# Fitting a nanobody to a helix and loop on a phosphate-binding protein

How does a binder grip a surface where oily and charged groups sit side by side? That was the problem at this site on a phosphate ABC transporter substrate-binding protein from Burkholderiales. A helix bearing aromatic side chains lay beside a proline-rich loop, with lysines and amides scattered around them. Burying nonpolar surface generally pays, but polar groups that lose their water need new partners.

Target sequence: MIALSALAGGMLAGAPALAADVYVIANSGLELSADDIRDVFIGEKQVAGSAKIVPLDNAGLQKAFLEKAIKLDATKYGAIWTKKGFRDGLNPPPVKSGDAEVIAAVKSTPGAVGYVSSAPAGVKVVQKY

Starting nanobody: QVQLQESGGGLVQAGGSLRLSCTTSGFTFSNLFLSWFRQAPGEEREFVGAILVDYDATDYADSVKGRFTISRDNAKNTFYLQMNSLKTEDTAVYYCAKRDYPGDYPEKPSKRYWGQGTQVTVSS

Here is the predicted structure of the unmutated complex.
């Protein structure tokens, strides 16, 4: 089991909150590739096929998500949405207060995609970071 | 009903400072975008800066970056523009604005609300 030792060593060395996993989750009716996640959250992709995408931010996990998945800090992310929100009339991702609220919104909202700190039962996982 | 009212404008010498206030009512500071714009005589209204409230993220126009700072006081329902190192080209009517975005229904149109404006005059 050669590959397991390297991965286990790295995972066991990780600290809790700063090394926290980020799971991108989507409504069951939304077909979204992992490669499109960044473009969705920076407002470059608004639809998947004929379905409108509804991105959701998570206040408690935003820093980790931006660093791992988007490769932006909050200042640059805010700057992008300030311009797109005003110039292009696009809605920023609504901010949910935590994992429970994201999960509830993803389950109930067609086209929703959000992120959470642990893989929830009964919800489609698009990508782990 | 949503209301925004600017205050704090006035005459100030170049190099000085001024703080504008935008007093709000009819909403809470959640899932919205607060912004400042300005319009100089004979010019189009231009973006100054904004805050995405829920994750406290700001952006500023290049012309004011490093000199202007947005802040807020949720207890007073008030949103501020601190203007430092003022220049004569900062002379304008300053407007605050808000734009909600839908929670679960992006198909609902967002609304943008504007204040009435407050004059800032920077003399040399």
């Amino acid at each position: 089991m050669i590959a397991l030792s390297a991965l286990a060593g790295g995972m066991l060395a990780g600290a809790p909150a700063l090394a926290a996993d980020v799971y991108v989750i989507a409504n069951s009716g939304l077909e979204l590739s992992a490669d499109d996640i960044r473009d969705v959250f920076i407002g470059e992709k608004q639809v998947a096929g004929s379905a409108k995408i509804v991105p959701l931010d998570n206040a408690g996990l935003q820093k980790a998500f931006l660093e791992k998945a988007i490769k932006l800090d909050a200042t640059k992310y805010g700057a992008i949405w300030t311009k797109k929100g005003f110039r292009d009339g696009l809605n920023p991702p609504p901010v949910k207060s935590g994992d429970a609220e994201v999960i509830a919104a993803v389950k109930s909202t067609p086209g929703a995609v959000g992120y959470v700190s642990s893989a929830p039962a009964g919800v489609k996982v698009v990508q782990k970071y | 009903q949503v209301q925004l009212q600017e205050s704090g404008g006035g005459l100030v010498q170049a190099g000085g400072s001024l703080r504008l206030s935008c007093t709000t009512s009819g909403f809470t500071f959640s899932n919205l975008f607060l912004s400042w714009f300005r319009q100089a005589p004979g010019e189009e209204r231009e973006f100054v800066g904004a805050i995405l409230v829920d994750y406290d993220a700001t952006d500023y126009a290049d012309s004011v970056k490093g000199r202007f700072t947005i802040s807020r006081d949720n207890a007073k329902n008030t949103f501020y523009l601190q203007m430092n190192s003022l220049k004569t080209e900062d002379t304008a009517v300053y407007y605050c604005a808000k734009r909600d975005y839908p929670g679960d229904y992006p198909e609902k149109p967002s609304k943008r609300y504007w204040g009435q404006g407050t004059q800032v005059t920077v003399s040399s």

Every structure and effect on binding described here was computed, not measured. Residues are numbered sequentially along each chain, not by an antibody scheme.

At the start, the nanobody's first two binding loops, CDR1 and CDR2, covered the target's helix around Trp81 and Phe86 and part of the following loop. CDR3 met that loop between Asn91 and Lys96. Each mutant in this ranked series was made from, and compared with, the best design so far, called the template.

## 1. Leu52Asn/Asp54Ile

The short version for Leu52Asn/Asp54Ile was worse predicted binding. In the template's CDR2, Leu52 rested against the target's Trp81 and Pro92, and Asp54 against its Val95. The mutant could not be placed reliably, so its contacts were unknown. A polar amide may have been a poor substitute for leucine between two nonpolar rings, but either replacement could have been responsible. Neither was kept.

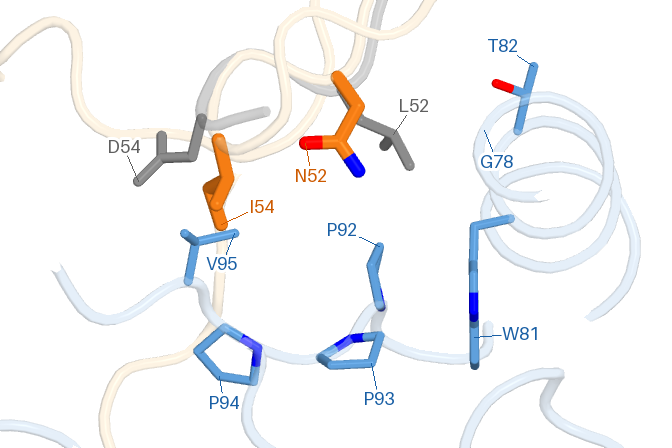
Leu52Asn/Asp54Ile laid onto the template's pose near target Trp81, Pro92 and Val95, with old side chains gray, new ones orange and target residues blue. Throughout, dashed lines are the polar contacts of just the one model drawn; the discussion ignores those that don't recur across predictions.

## 2. Tyr55Gly/Gly103Asp

In silico, the affinity of Tyr55Gly/Gly103Asp fell far below that of the template, which stayed in place. Tyr55 in CDR2 had hydrogen-bonded to the target's Asp57 and lain against its Gln62, Tyr77 and Val95. Gly103 in CDR3 had only grazed the target. Removing a large, well-connected ring seemed the likelier cause, although the paired replacements and the lack of a dependable pose left that open.

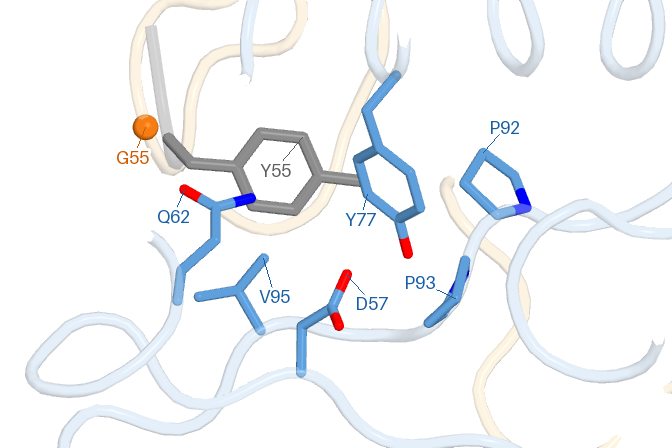
Tyr55Gly laid onto the template's pose, with target Asp57, Gln62, Tyr77 and Val95.

## 3. Leu32Phe/Tyr101Val

With Leu32Phe/Tyr101Val in place, the nanobody was predicted to bind more tightly, and this became the template. Position 32 in CDR1 made no lasting target contact before or after. In CDR3, Tyr101 had touched the target's Asn91 and Pro92, whereas valine reached only Pro92.

Elsewhere, the binder's Asn31 and Asp54 lost their contacts with target Val95, and its Tyr55 lost the hydrogen bond to target Asp57. These losses did not explain the improvement, and neither replacement could be credited alone.

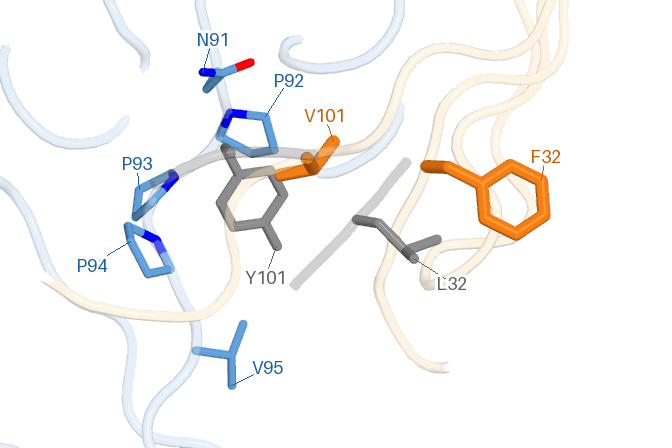
Leu32Phe/Tyr101Val beside the target loop from Asn91 to Val95.

## 4. Tyr105Pro

Tyr105Pro left predicted binding greatly diminished and was set aside. This CDR3 tyrosine had leaned on the target's Val54 and Thr109, while proline found no steady partner. The lost reach of the aromatic ring probably mattered, and proline's constrained backbone may also have bent the loop unfavorably.

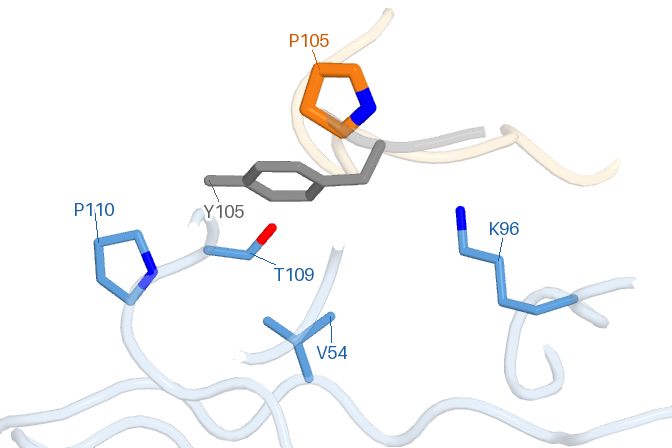
Tyr105Pro with target Val54, Lys96, Thr109 and Pro110.

## 5. Thr58Asn/Pro102His

For Thr58Asn/Pro102His, the calculation predicted weaker binding, so the template stood. Position 58 in CDR2 only brushed target Thr82 with either side chain. In CDR3, Pro102 had sat against target Asn91, which histidine scarcely reached, and the binder's Tyr105 slipped off target Thr109. That suggested the proline had helped shape CDR3, though its replacement was not tested alone.

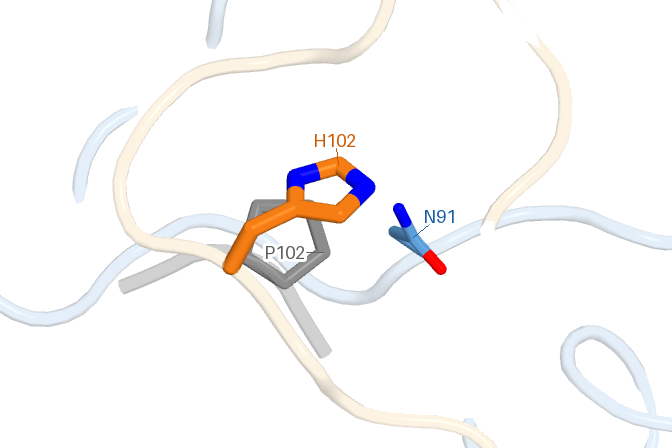
Pro102His next to target Asn91.

## 6. Phe33His/Tyr105Thr

The computed affinity of Phe33His/Tyr105Thr declined sharply relative to the template, and the pair was dropped. Phe33 in CDR1 had covered the target's Thr82, Gly85 and Pro92, bridging helix and loop. Histidine brought polarity to that spot, while threonine removed the CDR3 ring that had reached target Val54 and Thr109. Both plausibly cost packing, but no trustworthy pose emerged to show it.

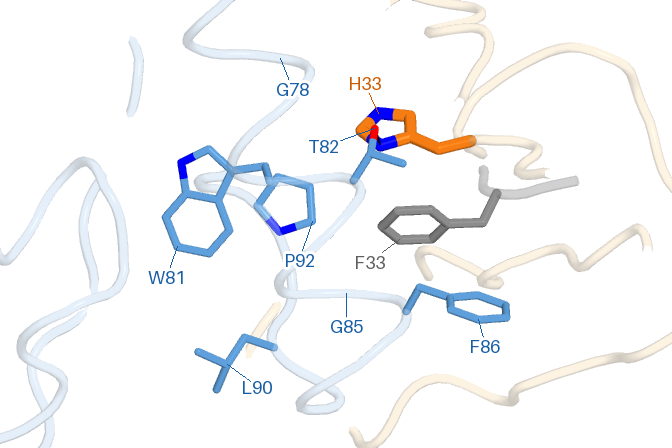
Phe33His among target Thr82, Gly85, Phe86 and Pro92.

## 7. Phe33Pro/Tyr105Pro

Carrying Phe33Pro/Tyr105Pro, the nanobody was expected to bind far more loosely, and the template was unchanged. The same two aromatic side chains were gone, and the binding geometry was again uncertain. Because Tyr105Pro had been very costly alone, this mutant said little about proline at binder position 33.

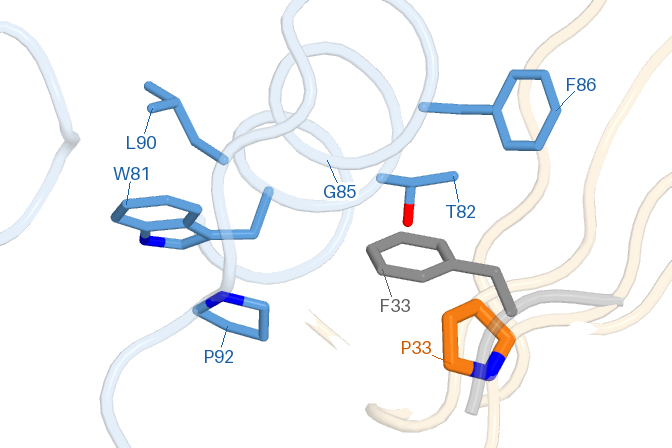
Phe33Pro laid onto the template's pose, near target Thr82, Gly85, Phe86 and Pro92.

## 8. Leu52Ile

In the Leu52Ile mutant, modelled binding was severely diminished, so leucine stayed. It had nestled among the target's Trp81, Thr82 and Pro92. Isoleucine has the same size and a similarly oily character, but branches closer to the backbone. The mutant gave no reliable pose, yet the result suggested that this CDR2 position needed a particular shape as well as a nonpolar surface.

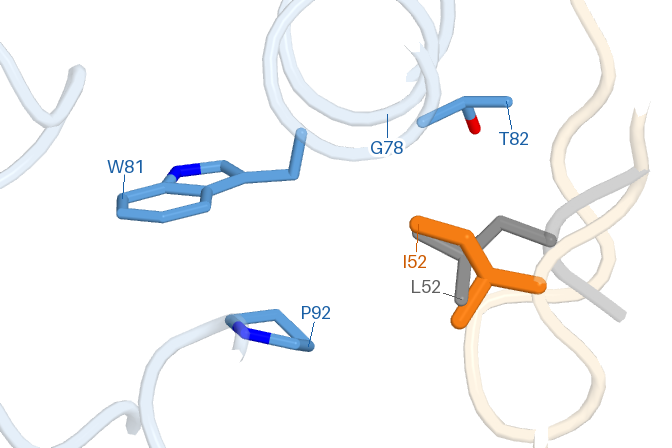
Leu52Ile with target Gly78, Trp81, Thr82 and Pro92.

## 9. Ser35Met/Tyr55Trp

The short version for Ser35Met/Tyr55Trp was much worse predicted binding, and neither replacement was retained. At position 35 in CDR1, methionine touched target Phe86, as serine had. At position 55 in CDR2, tryptophan kept contact with the target's Tyr77 and Gly78 and spread onto its Gln62 and Ala74, but lost tyrosine's hydrogen bond to Gln62. The binder's Tyr105 also left target Thr109. Crowding by either larger side chain, or the missing hydroxyl, may have outweighed the added contact.

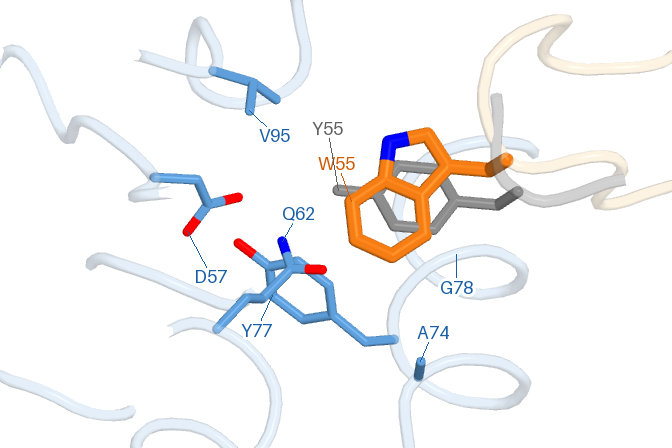
Tyr55Trp with target Gln62, Ala74, Tyr77 and Gly78.

## 10. Gly103Pro

In silico, Gly103Pro improved on the template's affinity and was carried forward. Glycine had only skimmed the target's Pro94 and Lys96, whereas the proline's backbone accepted a hydrogen bond from Lys96. Nearby, the binder's Tyr105 left target Thr109 to settle against Asn91 and Pro94, hydrogen-bonding to Asn91. Exchanging the most flexible residue for the most constrained may have held CDR3 in a shape suited to the target loop.

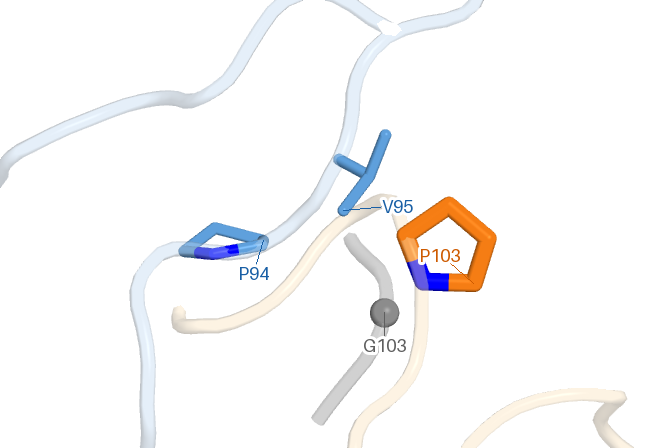
Gly103Pro beside target Pro94 and Val95.

## 11. Pro106Ala

With Pro106Ala, the nanobody was predicted to bind about as before, and the template kept its proline. Alanine gave up the contact with target Val54, but its CDR3 neighbor Tyr105 took it over, perhaps compensating. The hydrogen bonds from binder Pro103 to target Lys96 and from binder Tyr105 to target Asn91 also disappeared, suggesting that neither was essential to the previous gain.

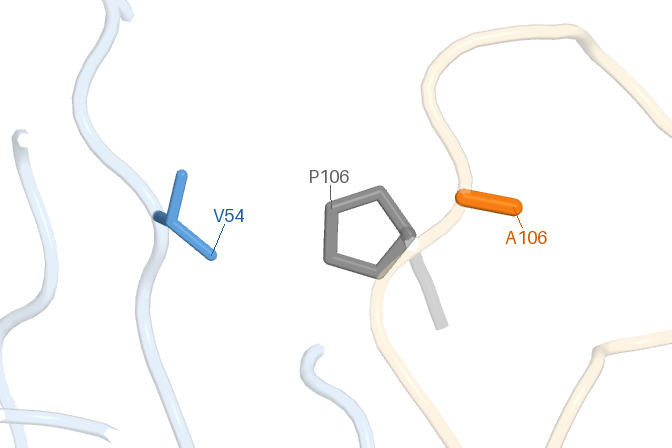
Pro106Ala next to target Val54.

## 12. Leu52Ile/Asp59Gly

Leu52Ile/Asp59Gly showed heavily reduced binding in the calculation and was discarded. In the template's CDR2, Leu52 touched the target's Trp81 and Pro92, while Asp59 lay against its Thr82 and Lys83 and formed a salt bridge with its Arg87. Glycine could offer no such charge pairing. However, the pose was unresolved and isoleucine had already been very damaging alone, so the aspartate's contribution remained unknown.

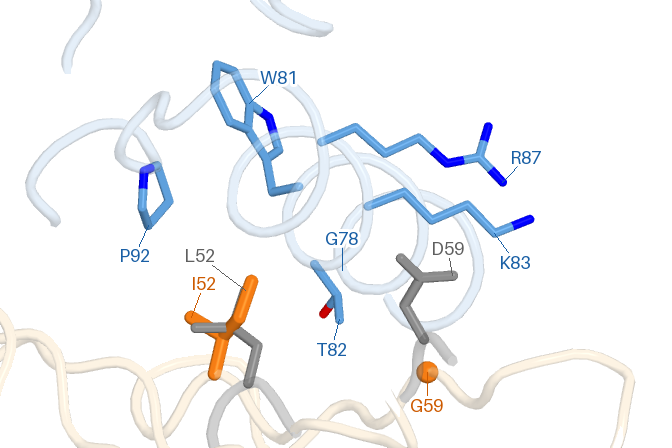
Leu52Ile/Asp59Gly with target Trp81, Thr82, Lys83, Arg87 and Pro92.

## 13. Arg99Ser

For Arg99Ser, the forecast was far worse binding, so arginine remained. From CDR3, it had hydrogen-bonded to the target's Asn91 and to the backbone of its Gly85 and Leu90. Serine managed only a glancing touch on target Phe86. Arginine's long side chain ends in several hydrogen-bond donors, well suited to the carbonyls exposed where a helix ends, and serine was probably too short to substitute.

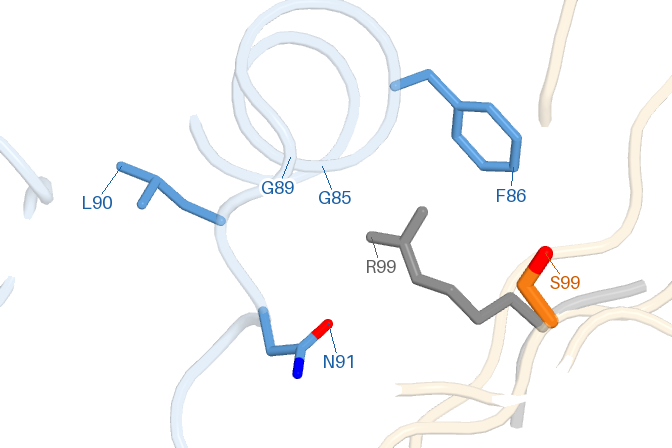
Arg99Ser with target Gly85, Phe86, Leu90 and Asn91.

## 14. Asp54Arg/Arg112Asp

The modelled affinity of Asp54Arg/Arg112Asp rose far above the template's, making it the new template. Asp54 in CDR2 had by now no steady partner, whereas arginine hydrogen-bonded to target Gln62 and lay against target Val95. Position 112 in CDR3 made no lasting target contact either way.

The binder's Asn31 also gained a hydrogen bond to the backbone of target Pro93, while framework Lys65 came close to target Lys83, a potentially repulsive pairing. Arginine's reach offered the most visible explanation, but the two charge reversals were not tested separately.

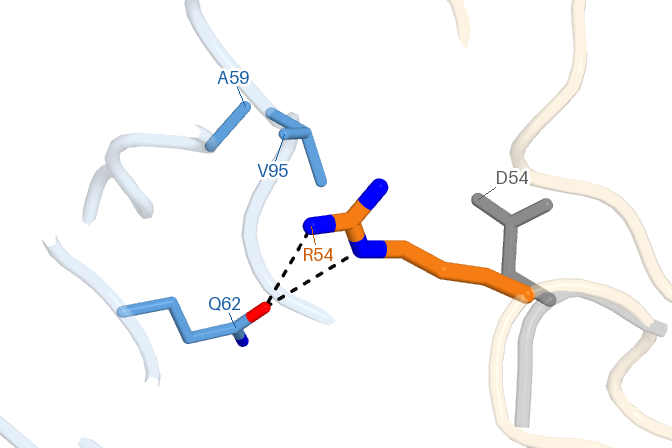
Asp54Arg with target Ala59, Gln62 and Val95.

## 15. Ala50Phe/Asp104Trp

Given Ala50Phe/Asp104Trp, the nanobody was expected to hold the target much more loosely, and the pair was rejected. Ala50 in CDR2 had touched target Phe86, and phenylalanine reached Thr82 as well. Asp104 in CDR3 had grazed target Lys96, while tryptophan lay against the target's Gln46 and Leu90.

The pose shifted, however. The binder's Phe33 and Ser35 came off target Phe86, and its Asn31 lost the bond to target Pro93. The added bulk apparently made new contacts at the expense of the existing fit.

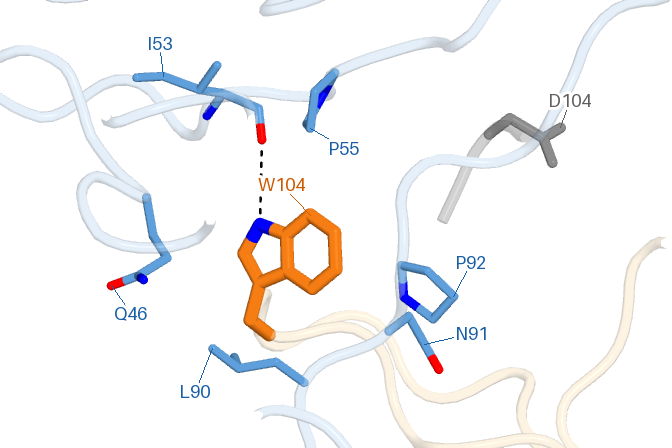
Asp104Trp, with the old binder laid onto the new pose, near target Gln46, Leu90 and Asn91.

## What this target wanted from a binder

The best design came from mutant 14 and carried Leu32Phe/Asp54Arg/Tyr101Val/Gly103Pro/Arg112Asp. It was predicted to bind far better than the start, with a confidently modelled interface.

Final sequence: QVQLQESGGGLVQAGGSLRLSCTTSGFTFSNFFLSWFRQAPGEEREFVGAILVRYDATDYADSVKGRFTISRDNAKNTFYLQMNSLKTEDTAVYYCAKRDVPPDYPEKPSKDYWGQGTQVTVSS

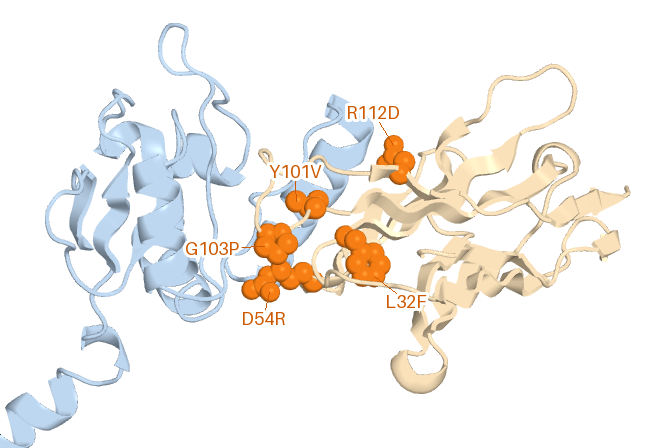
The whole final complex, with the target pale blue, the binder pale orange and side chains that differ from the start as orange spheres.

The predictions favored a closely fitted nonpolar center. The binder's Phe33, Phe37 and Phe47 surrounded target Phe86 alongside the small Ser35 and Ala50. Single replacements gave the clearest evidence for three other binder residues: leucine at 52 against target Trp81 and Pro92, arginine at 99 donating hydrogen bonds at the helix's end, and tyrosine at 105, which finished against target Asn91 and Pro94.

Around that center, the predictions favored proline at binder position 103 and tolerated alanine at 106. On the weaker evidence of paired replacements, they also favored Pro102, along with Arg54 and Tyr55, which both hydrogen-bonded to target Gln62.

They argued against changing the branching at binder position 52, shortening 99, putting proline at 105 and, less certainly, giving up the rings at 33 and 55. Paired increases in bulk at 35 and 55, or at 50 and 104, also fared badly, even though the new side chains reached more of the target.